# Substitutions in a minibinder against a bacterial MEKHLA domain-containing protein

The target was a bacterial MEKHLA domain-containing protein.

Target sequence: MNLASFPWLEAEIIRHSLRLIKSYQHWTGKPLTGDAPSPAEIAHDLFHASFVLLSHGTETDPVLNYGNQPALDLWETTWPELTAMPSRLTAEPHERQSRTQLLHQAAQQHYIQNYQGIRISTTGRRFRISNAEIWDIWDEQEQKCGQAAKFSHWEWL

Starting minibinder: MRSFKYKDYYITDKELERLEKISKKFAKLFKKAKLAGNGEAYEKLFKEYLREMEEALEEMFKERKKQ

This is the structural model for those sequences.
Amino acid sequence: MNLASFPWLEAEIIRHSLRLIKSYQHWTGKPLTGDAPSPAEIAHDLFHASFVLLSHGTETDPVLNYGNQPALDLWETTWPELTAMPSRLTAEPHERQSRTQLLHQAAQQHYIQNYQGIRISTTGRRFRISNAEIWDIWDEQEQKCGQAAKFSHWEWL
Amino acid sequence: MRSFKYKDYYITDKELERLEKISKKFAKLFKKAKLAGNGEAYEKLFKEYLREMEEALEEMFKERKKQ
Repeated sequence: MNLASFPWLEAEIIRHSLRLIKSYQHWTGKPLTGDAPSPAEIAHDLFHASFVLLSHGTETDPVLNYGNQPALDLWETTWPELTAMPSRLTAEPHERQSRTQLLHQAAQQHYIQNYQGIRISTTGRRFRISNAEIWDIWDEQEQKCGQAAKFSHWEWL
Repeated sequence: MRSFKYKDYYITDKELERLEKISKKFAKLFKKAKLAGNGEAYEKLFKEYLREMEEALEEMFKERKKQ
């Protein structure tokens, strides 16, 4: 049985949550969550945070590997569906070229902020995100293992 | 609450396997508590989960320092 209702309980998600926080601190100098909680509490808190958080891996057509509860709500999807979806499908076909250029820029700079863009939910609803941050995720050997995005502001179009 | 800084923690592939057993155990218990609609049982279970996970992580961290 996967942990679809409680993704934050999964040991790999606990490790991923640490990677997200440590990488964010590394690139920005800022905390992604509150002070000094345990790793399991960090995973719980990120999943239930007030901001949208999602990430994908490094394969050629990256698949989403994390979305917290606000991300699942916004994209109108479930954890199993989200984590099986190519990240390019978060944007409409005509938005994908600009998204690709953005992610290439983010990969070269390791961190970008103040991004604005248009995305589409799994049910076809479009929305604009603003003030988004994107950063490179490093694993325990300081090897890039993905990219993450965080934002608190969006509006349905 | 312990005063561990999250930047000092990492989890290896070997250690991940150990934690997964705890995750699977509690996932079953959380599912039962949620289906029963028992919010008090859910909260008590969450505290126990955090304690058990923290103990395992601390033990693994200490084992790592000995090597």

Every structure and outcome described here was computed, and none was measured in an experiment.

## Variant 1: L19->N

With L19->N in helix 1, the binder was predicted to bind more weakly than the starting design, which remained the template. Both side chains only grazed the target's A11, but the binder lost hydrogen bonds from its I11 backbone to target R15 and from its E20 to the target's A11 backbone. Asparagine is a poor helix former and may have unsettled this stretch.

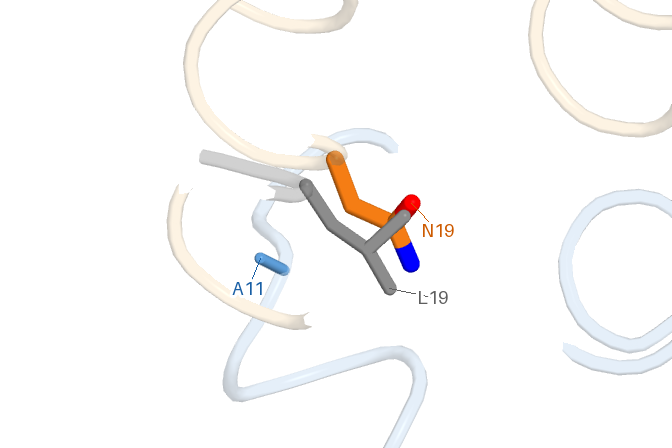
L19->N near target A11, with the old side chain in gray, the new one in orange and target residues in blue. Dashes in these pictures mark polar contacts in a single prediction; the text goes by what most predictions agree on, which may be fewer bonds.

## Variant 2: Y9->L

Y9->L, in the binder's N-terminal loop, raised predicted affinity and gave a new template. Tyrosine had rested against the target's L18 and P39, with a backbone hydrogen bond to K22, while leucine kept only L18. A compact aliphatic side chain may fit better there, though the reduced contacts do not explain the gain.

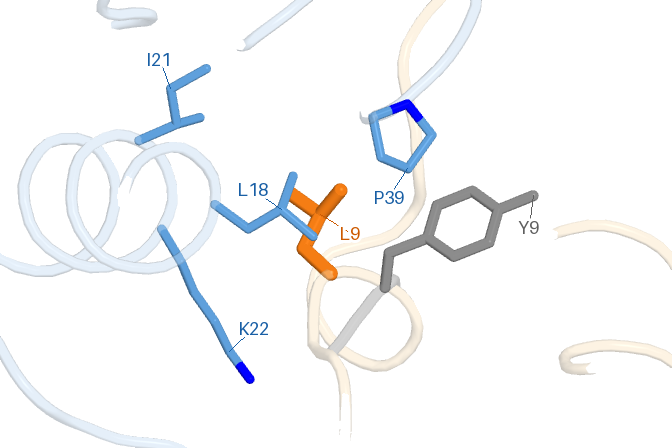
Y9->L beside target L18, I21, K22 and P39.

## Variant 3: I11->M and F46->Y

Combining I11->M in the loop with F46->Y in helix 2 made predicted binding far weaker, and both were dropped. The complex could no longer be modelled reliably. I11 had lain against the target's R15 and L18, and F46 against its W8 and H44. Either the more flexible methionine or the added hydroxyl could have disturbed a close fit.

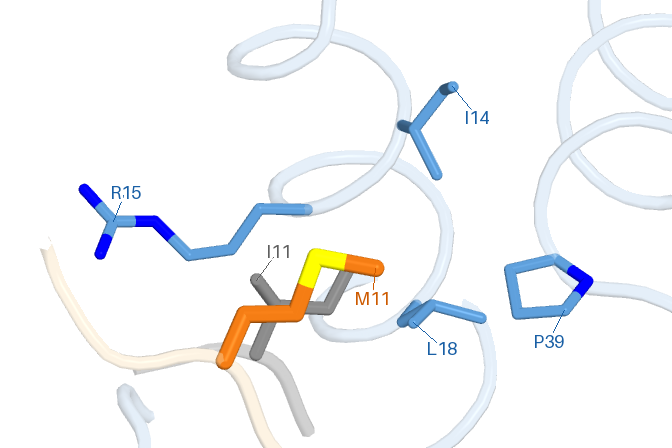
I11->M with target I14, R15, L18 and P39.

## Variant 4: S3->T and Y6->W

The loop substitutions S3->T and Y6->W left predicted affinity about the same, so the template stood. T3 gained a hydrogen bond to the target's P37 backbone. Y6 had touched target K22, and the larger W6 also reached I21 and Q25. The binder's F30 lost target W8, however, which may have offset these gains.

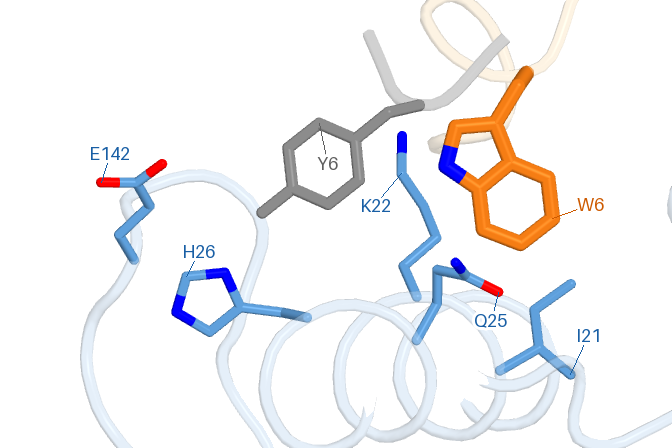
Y6->W with target I21, K22, Q25, H26 and E142.

## Variant 5: K7->L

K7->L, also in the loop, was expected to reduce affinity and was not kept. Neither side chain held a steady contact, so the effect was probably indirect. The binder's Y6 left target K22, and its F30 and Y49 both came away from target W8.

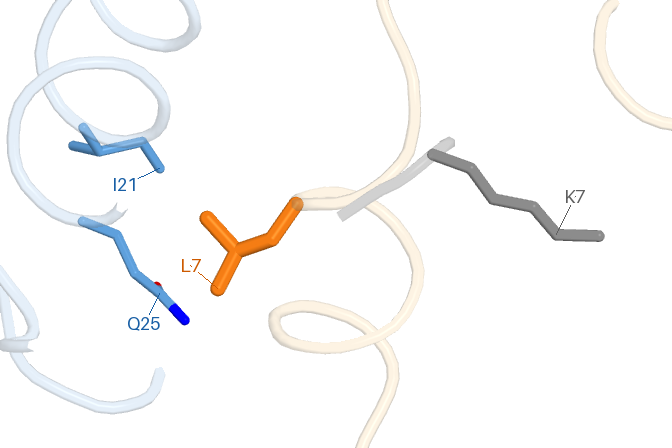
K7->L near target I21 and Q25, with the old binder overlaid on the new pose.

## Variant 6: M1->N and L50->F

Predicted affinity was lower with M1->N at the N-terminus and L50->F in helix 2, and the template was retained. Position 1 made no lasting contact in either form. L50 had sat on the target's A40 and E41, whereas F50 sat on A40 and H44. The binder also lost packing on target F6 and W8, and its E20 approached the like-charged target E12. Neither substitution could be singled out.

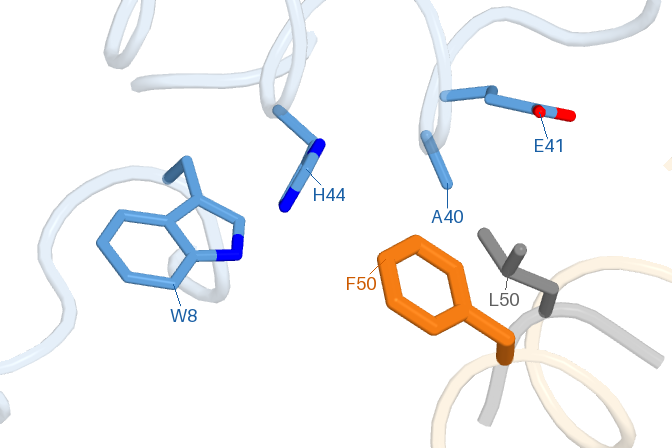
L50->F with target W8, A40, E41 and H44.

## Variant 7: Y6->W and K24->M

Y6->W in the loop together with K24->M in helix 1 weakened predicted binding, and the pair was set aside. Position 6 moved from the target's K22 to P37, S38 and P39, while the binder's F4 lost S38 and P39, suggesting that tryptophan displaced it. M24 found nonpolar partners in target M1 and L3, where lysine had no steady contact, but this was evidently not enough.

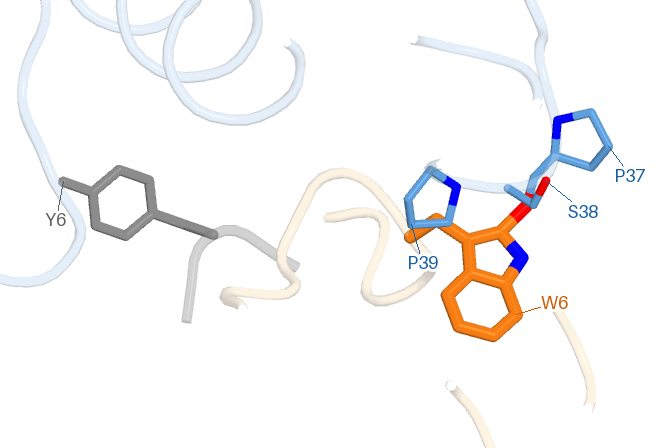
Y6->W beside target P37, S38 and P39, with the old binder overlaid on the new pose.

## Variant 8: Y10->K

The loop variant Y10->K was predicted to bind far more weakly and was discarded. Lysine lay against the target's E140, as tyrosine had, but formed no salt bridge despite the opposite charges. Elsewhere, the binder's M53 lost target I14. The aromatic ring may help shape the loop, although the contacts hardly account for so large a drop.

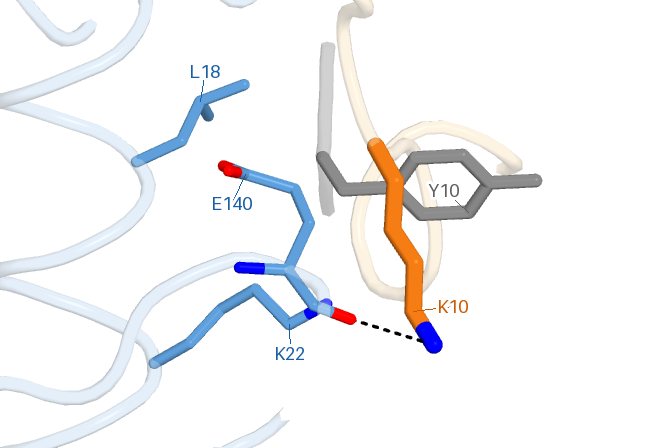
Y10->K with target L18, K22 and E140.

## Variant 9: K31->R and L50->H

K31->R in helix 1 and L50->H in helix 2 lowered predicted affinity, leaving the template in place. K31 had only brushed the target's F6, and L50 had covered A40 and E41. Neither replacement kept a steady contact, and the binder's F30 and Y49 lost target W8. Histidine may be too polar for position 50, but it was not tested alone.

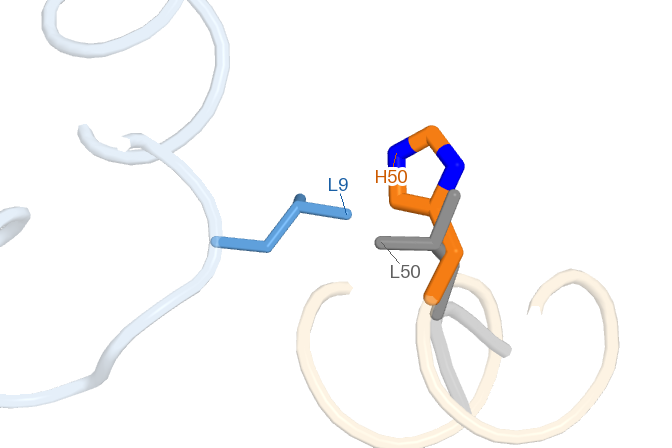
L50->H and target L9, with the old binder overlaid on the new pose.

## Variant 10: F4->E and F46->L

With F4->E in the loop and F46->L in helix 2, the binder was predicted to bind more tightly, and it became the template. E4 gave up phenylalanine's contacts with the target's S38 and P39, while L46 preserved those with W8 and H44. Leucine may sit more comfortably there, or glutamate may suit an exposed loop. Since contacts were lost overall, the reason remained unclear.

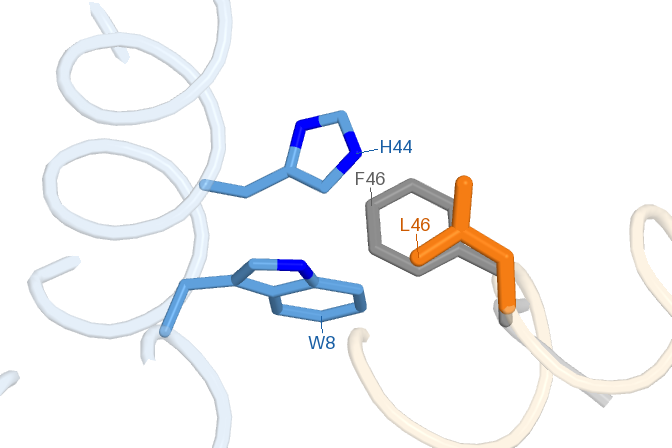
F46->L against target W8 and H44.

## Variant 11: L16->D

L16->D in helix 1 was expected to reduce affinity sharply and was not adopted. Leucine had nestled against the target's A11, E12 and R15, and with aspartate no reliable binding pose emerged. The likely costs were the loss of nonpolar packing and a negative charge beside target E12.

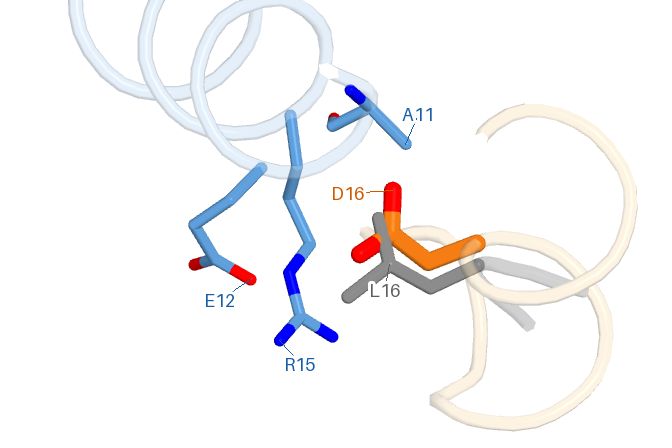
L16->D near target A11, E12 and R15, with the variant overlaid on the earlier design's pose.

## Variant 12: Y6->W and K7->L

Predicted binding was weaker when the loop carried both Y6->W and K7->L, so the template did not change. Y6 had lain along the target's I21, K22 and Q25, but W6 shifted to P37, S38, P39 and I42. Position 7, which had only skimmed target K22, took over I21 and Q25. The loop appeared to have rearranged into a less favorable fit.

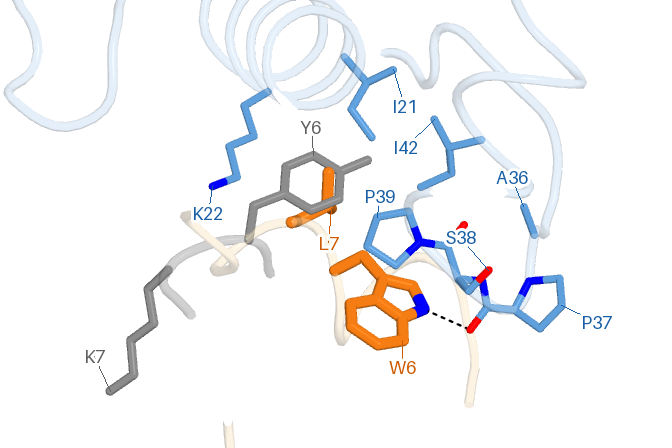
Y6->W and K7->L near target I21, K22, P37, S38, P39 and I42, with the old binder overlaid on the new pose.

## Variant 13: D13->K and Y49->W

Pairing D13->K in helix 1 with Y49->W in helix 2 gave lower predicted affinity, and neither was carried forward. The charge reversal removed a salt bridge to the target's R15, and the binder's I11 backbone lost its hydrogen bond to that arginine. W49 kept tyrosine's contacts with target W8, L9 and A40 and added H44, making K13 the likelier cause.

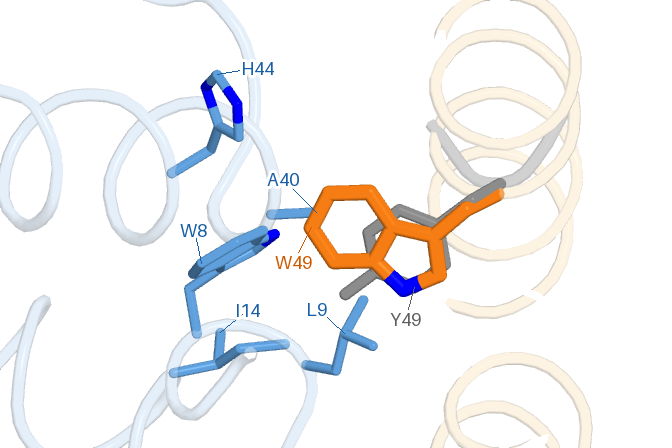
Y49->W with target W8, L9, I14, A40 and H44.

## Variant 14: L16->V and L50->F

L16->V in helix 1 and L50->F in helix 2 were together expected to enhance affinity, and this variant became the template. Valine kept leucine's packing on the target's A11, E12 and R15, and the binder's E20 regained its hydrogen bond to the A11 backbone. F50 added target H44 to A40 and E41. Because L50->F had also appeared in variant 6, with weaker predicted binding, any benefit from it may depend on its surroundings.

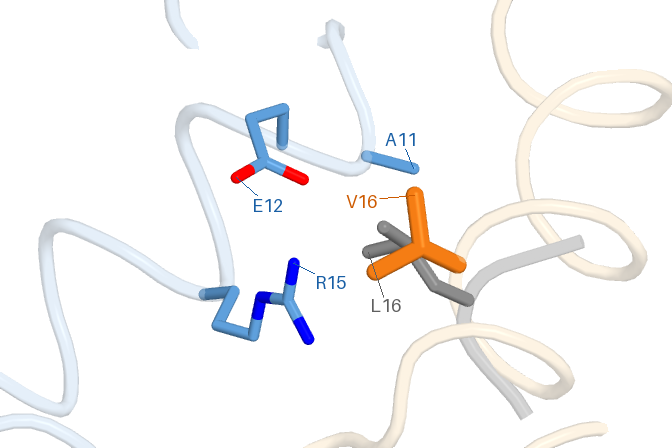
L16->V against target A11, E12 and R15.

## Variant 15: K28->D

K28->D in helix 1 made little difference to predicted affinity, and the template was kept. Neither residue engaged the target steadily, which probably explains why reversing the charge was tolerated.

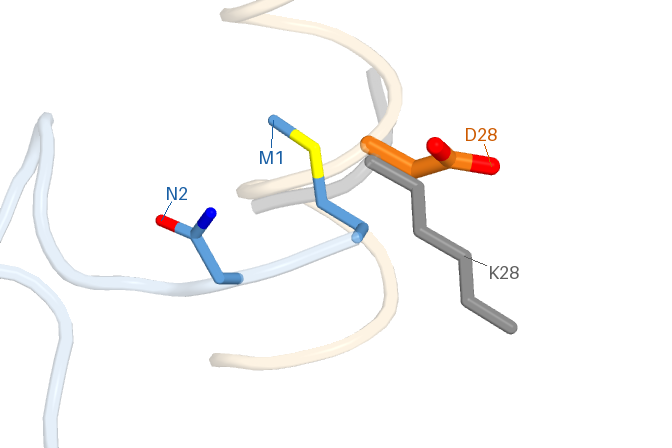
K28->D near target M1 and N2.

## Variant 16: Y10->K

On this template, Y10->K was predicted to bind more weakly and was again dropped. Lysine replaced tyrosine against the target's E140, while the binder's L9 lost its backbone hydrogen bond to target K22 and its Y6 moved from target Q25 toward P37, S38 and P39. These shifts supported the idea that Y10 helps organize the loop.

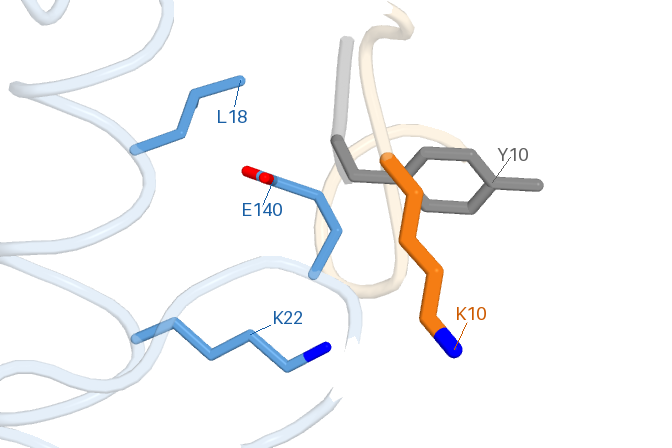
Y10->K beside target L18, K22 and E140.

## Variant 17: Y42->R and F50->N

Y42->R and F50->N, both in helix 2, made predicted affinity much lower and were not retained. No dependable model of the complex was obtained. Y42 had met the target's F6, and F50 its A40, E41 and H44. Replacing both rings with polar side chains probably removed important packing, though their separate effects were unknown.

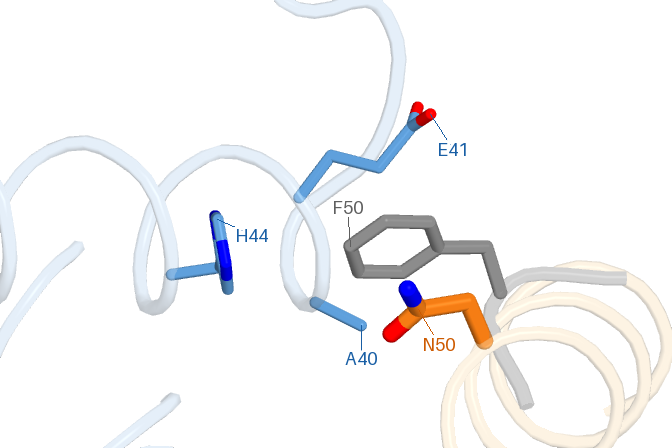
F50->N with target A40, E41 and H44.

## Variant 18: D8->N

Predicted binding was essentially unchanged by D8->N, so the template stayed. This loop position had no steady target contact with either residue, and its negative charge seemed dispensable.

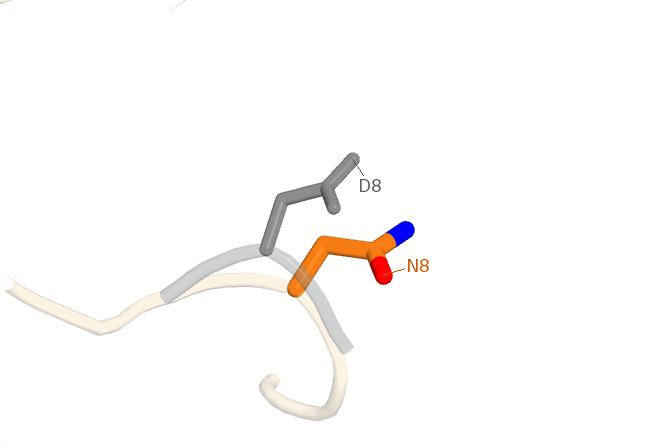
D8->N, with no target residue close enough to be drawn.

## Variant 19: S23->A and Y49->W

S23->A in helix 1 and Y49->W in helix 2 gave about the same predicted affinity as the template and were not taken up. Alanine traded serine's hydrogen bond to the target's L9 backbone for packing on that residue, while W49 added target I14 to W8, L9 and A40. The extra packing may have balanced the lost bond.

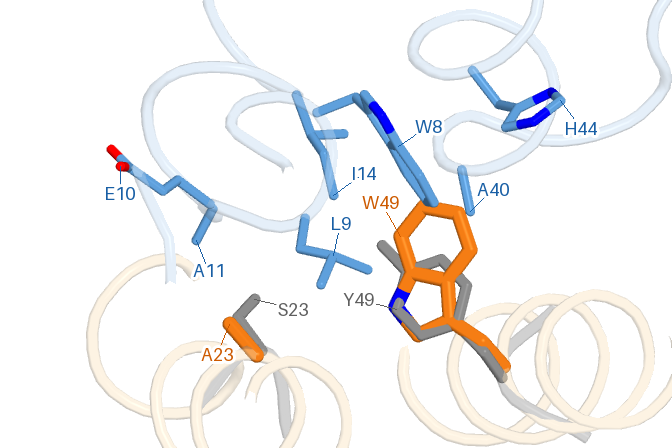
Y49->W and S23->A with target W8, L9, E10, A11, I14, A40 and H44.

## The final design and what the predictions favor

The best design was variant 14, carrying F4->E, Y9->L, L16->V, F46->L and L50->F. It was predicted to bind far more tightly than the starting design, with a confidently modelled interface.

Final sequence: MRSEKYKDLYITDKEVERLEKISKKFAKLFKKAKLAGNGEAYEKLLKEYFREMEEALEEMFKERKKQ

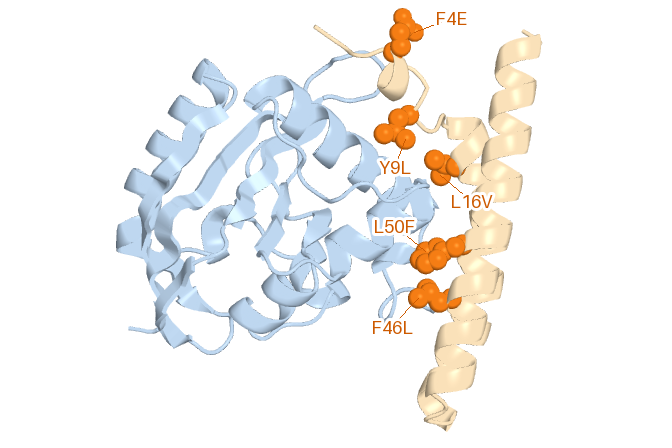
The whole final complex, with the target in pale blue, the binder in pale orange and side chains that differ from the start as orange spheres.

The predictions favor nonpolar and aromatic coverage of the target's F6, W8, L9, A40 and H44. The binder's F30, Y42, L46, Y49 and F50 supplied it, with M53 and L57 extending to target A40 and P39. Leucine or phenylalanine suited position 50, while both variants with a polar residue there had lower predicted affinity.

Around the target's R15 and L18, the predictions favor aliphatic side chains at binder positions 9, 11 and 16, an aspartate at 13 to pair with R15, and tyrosine at 10 beside target E140. They argue against aspartate at 16, lysine at 10 and, less directly, lysine at 13. They also disfavor asparagine at 19 and leucine at 7, which seemed to disturb contacts elsewhere. Tryptophan at 6 or 49 never came with a predicted gain, so the models favor side chains that preserve the existing fit over ones that simply reach more of the target.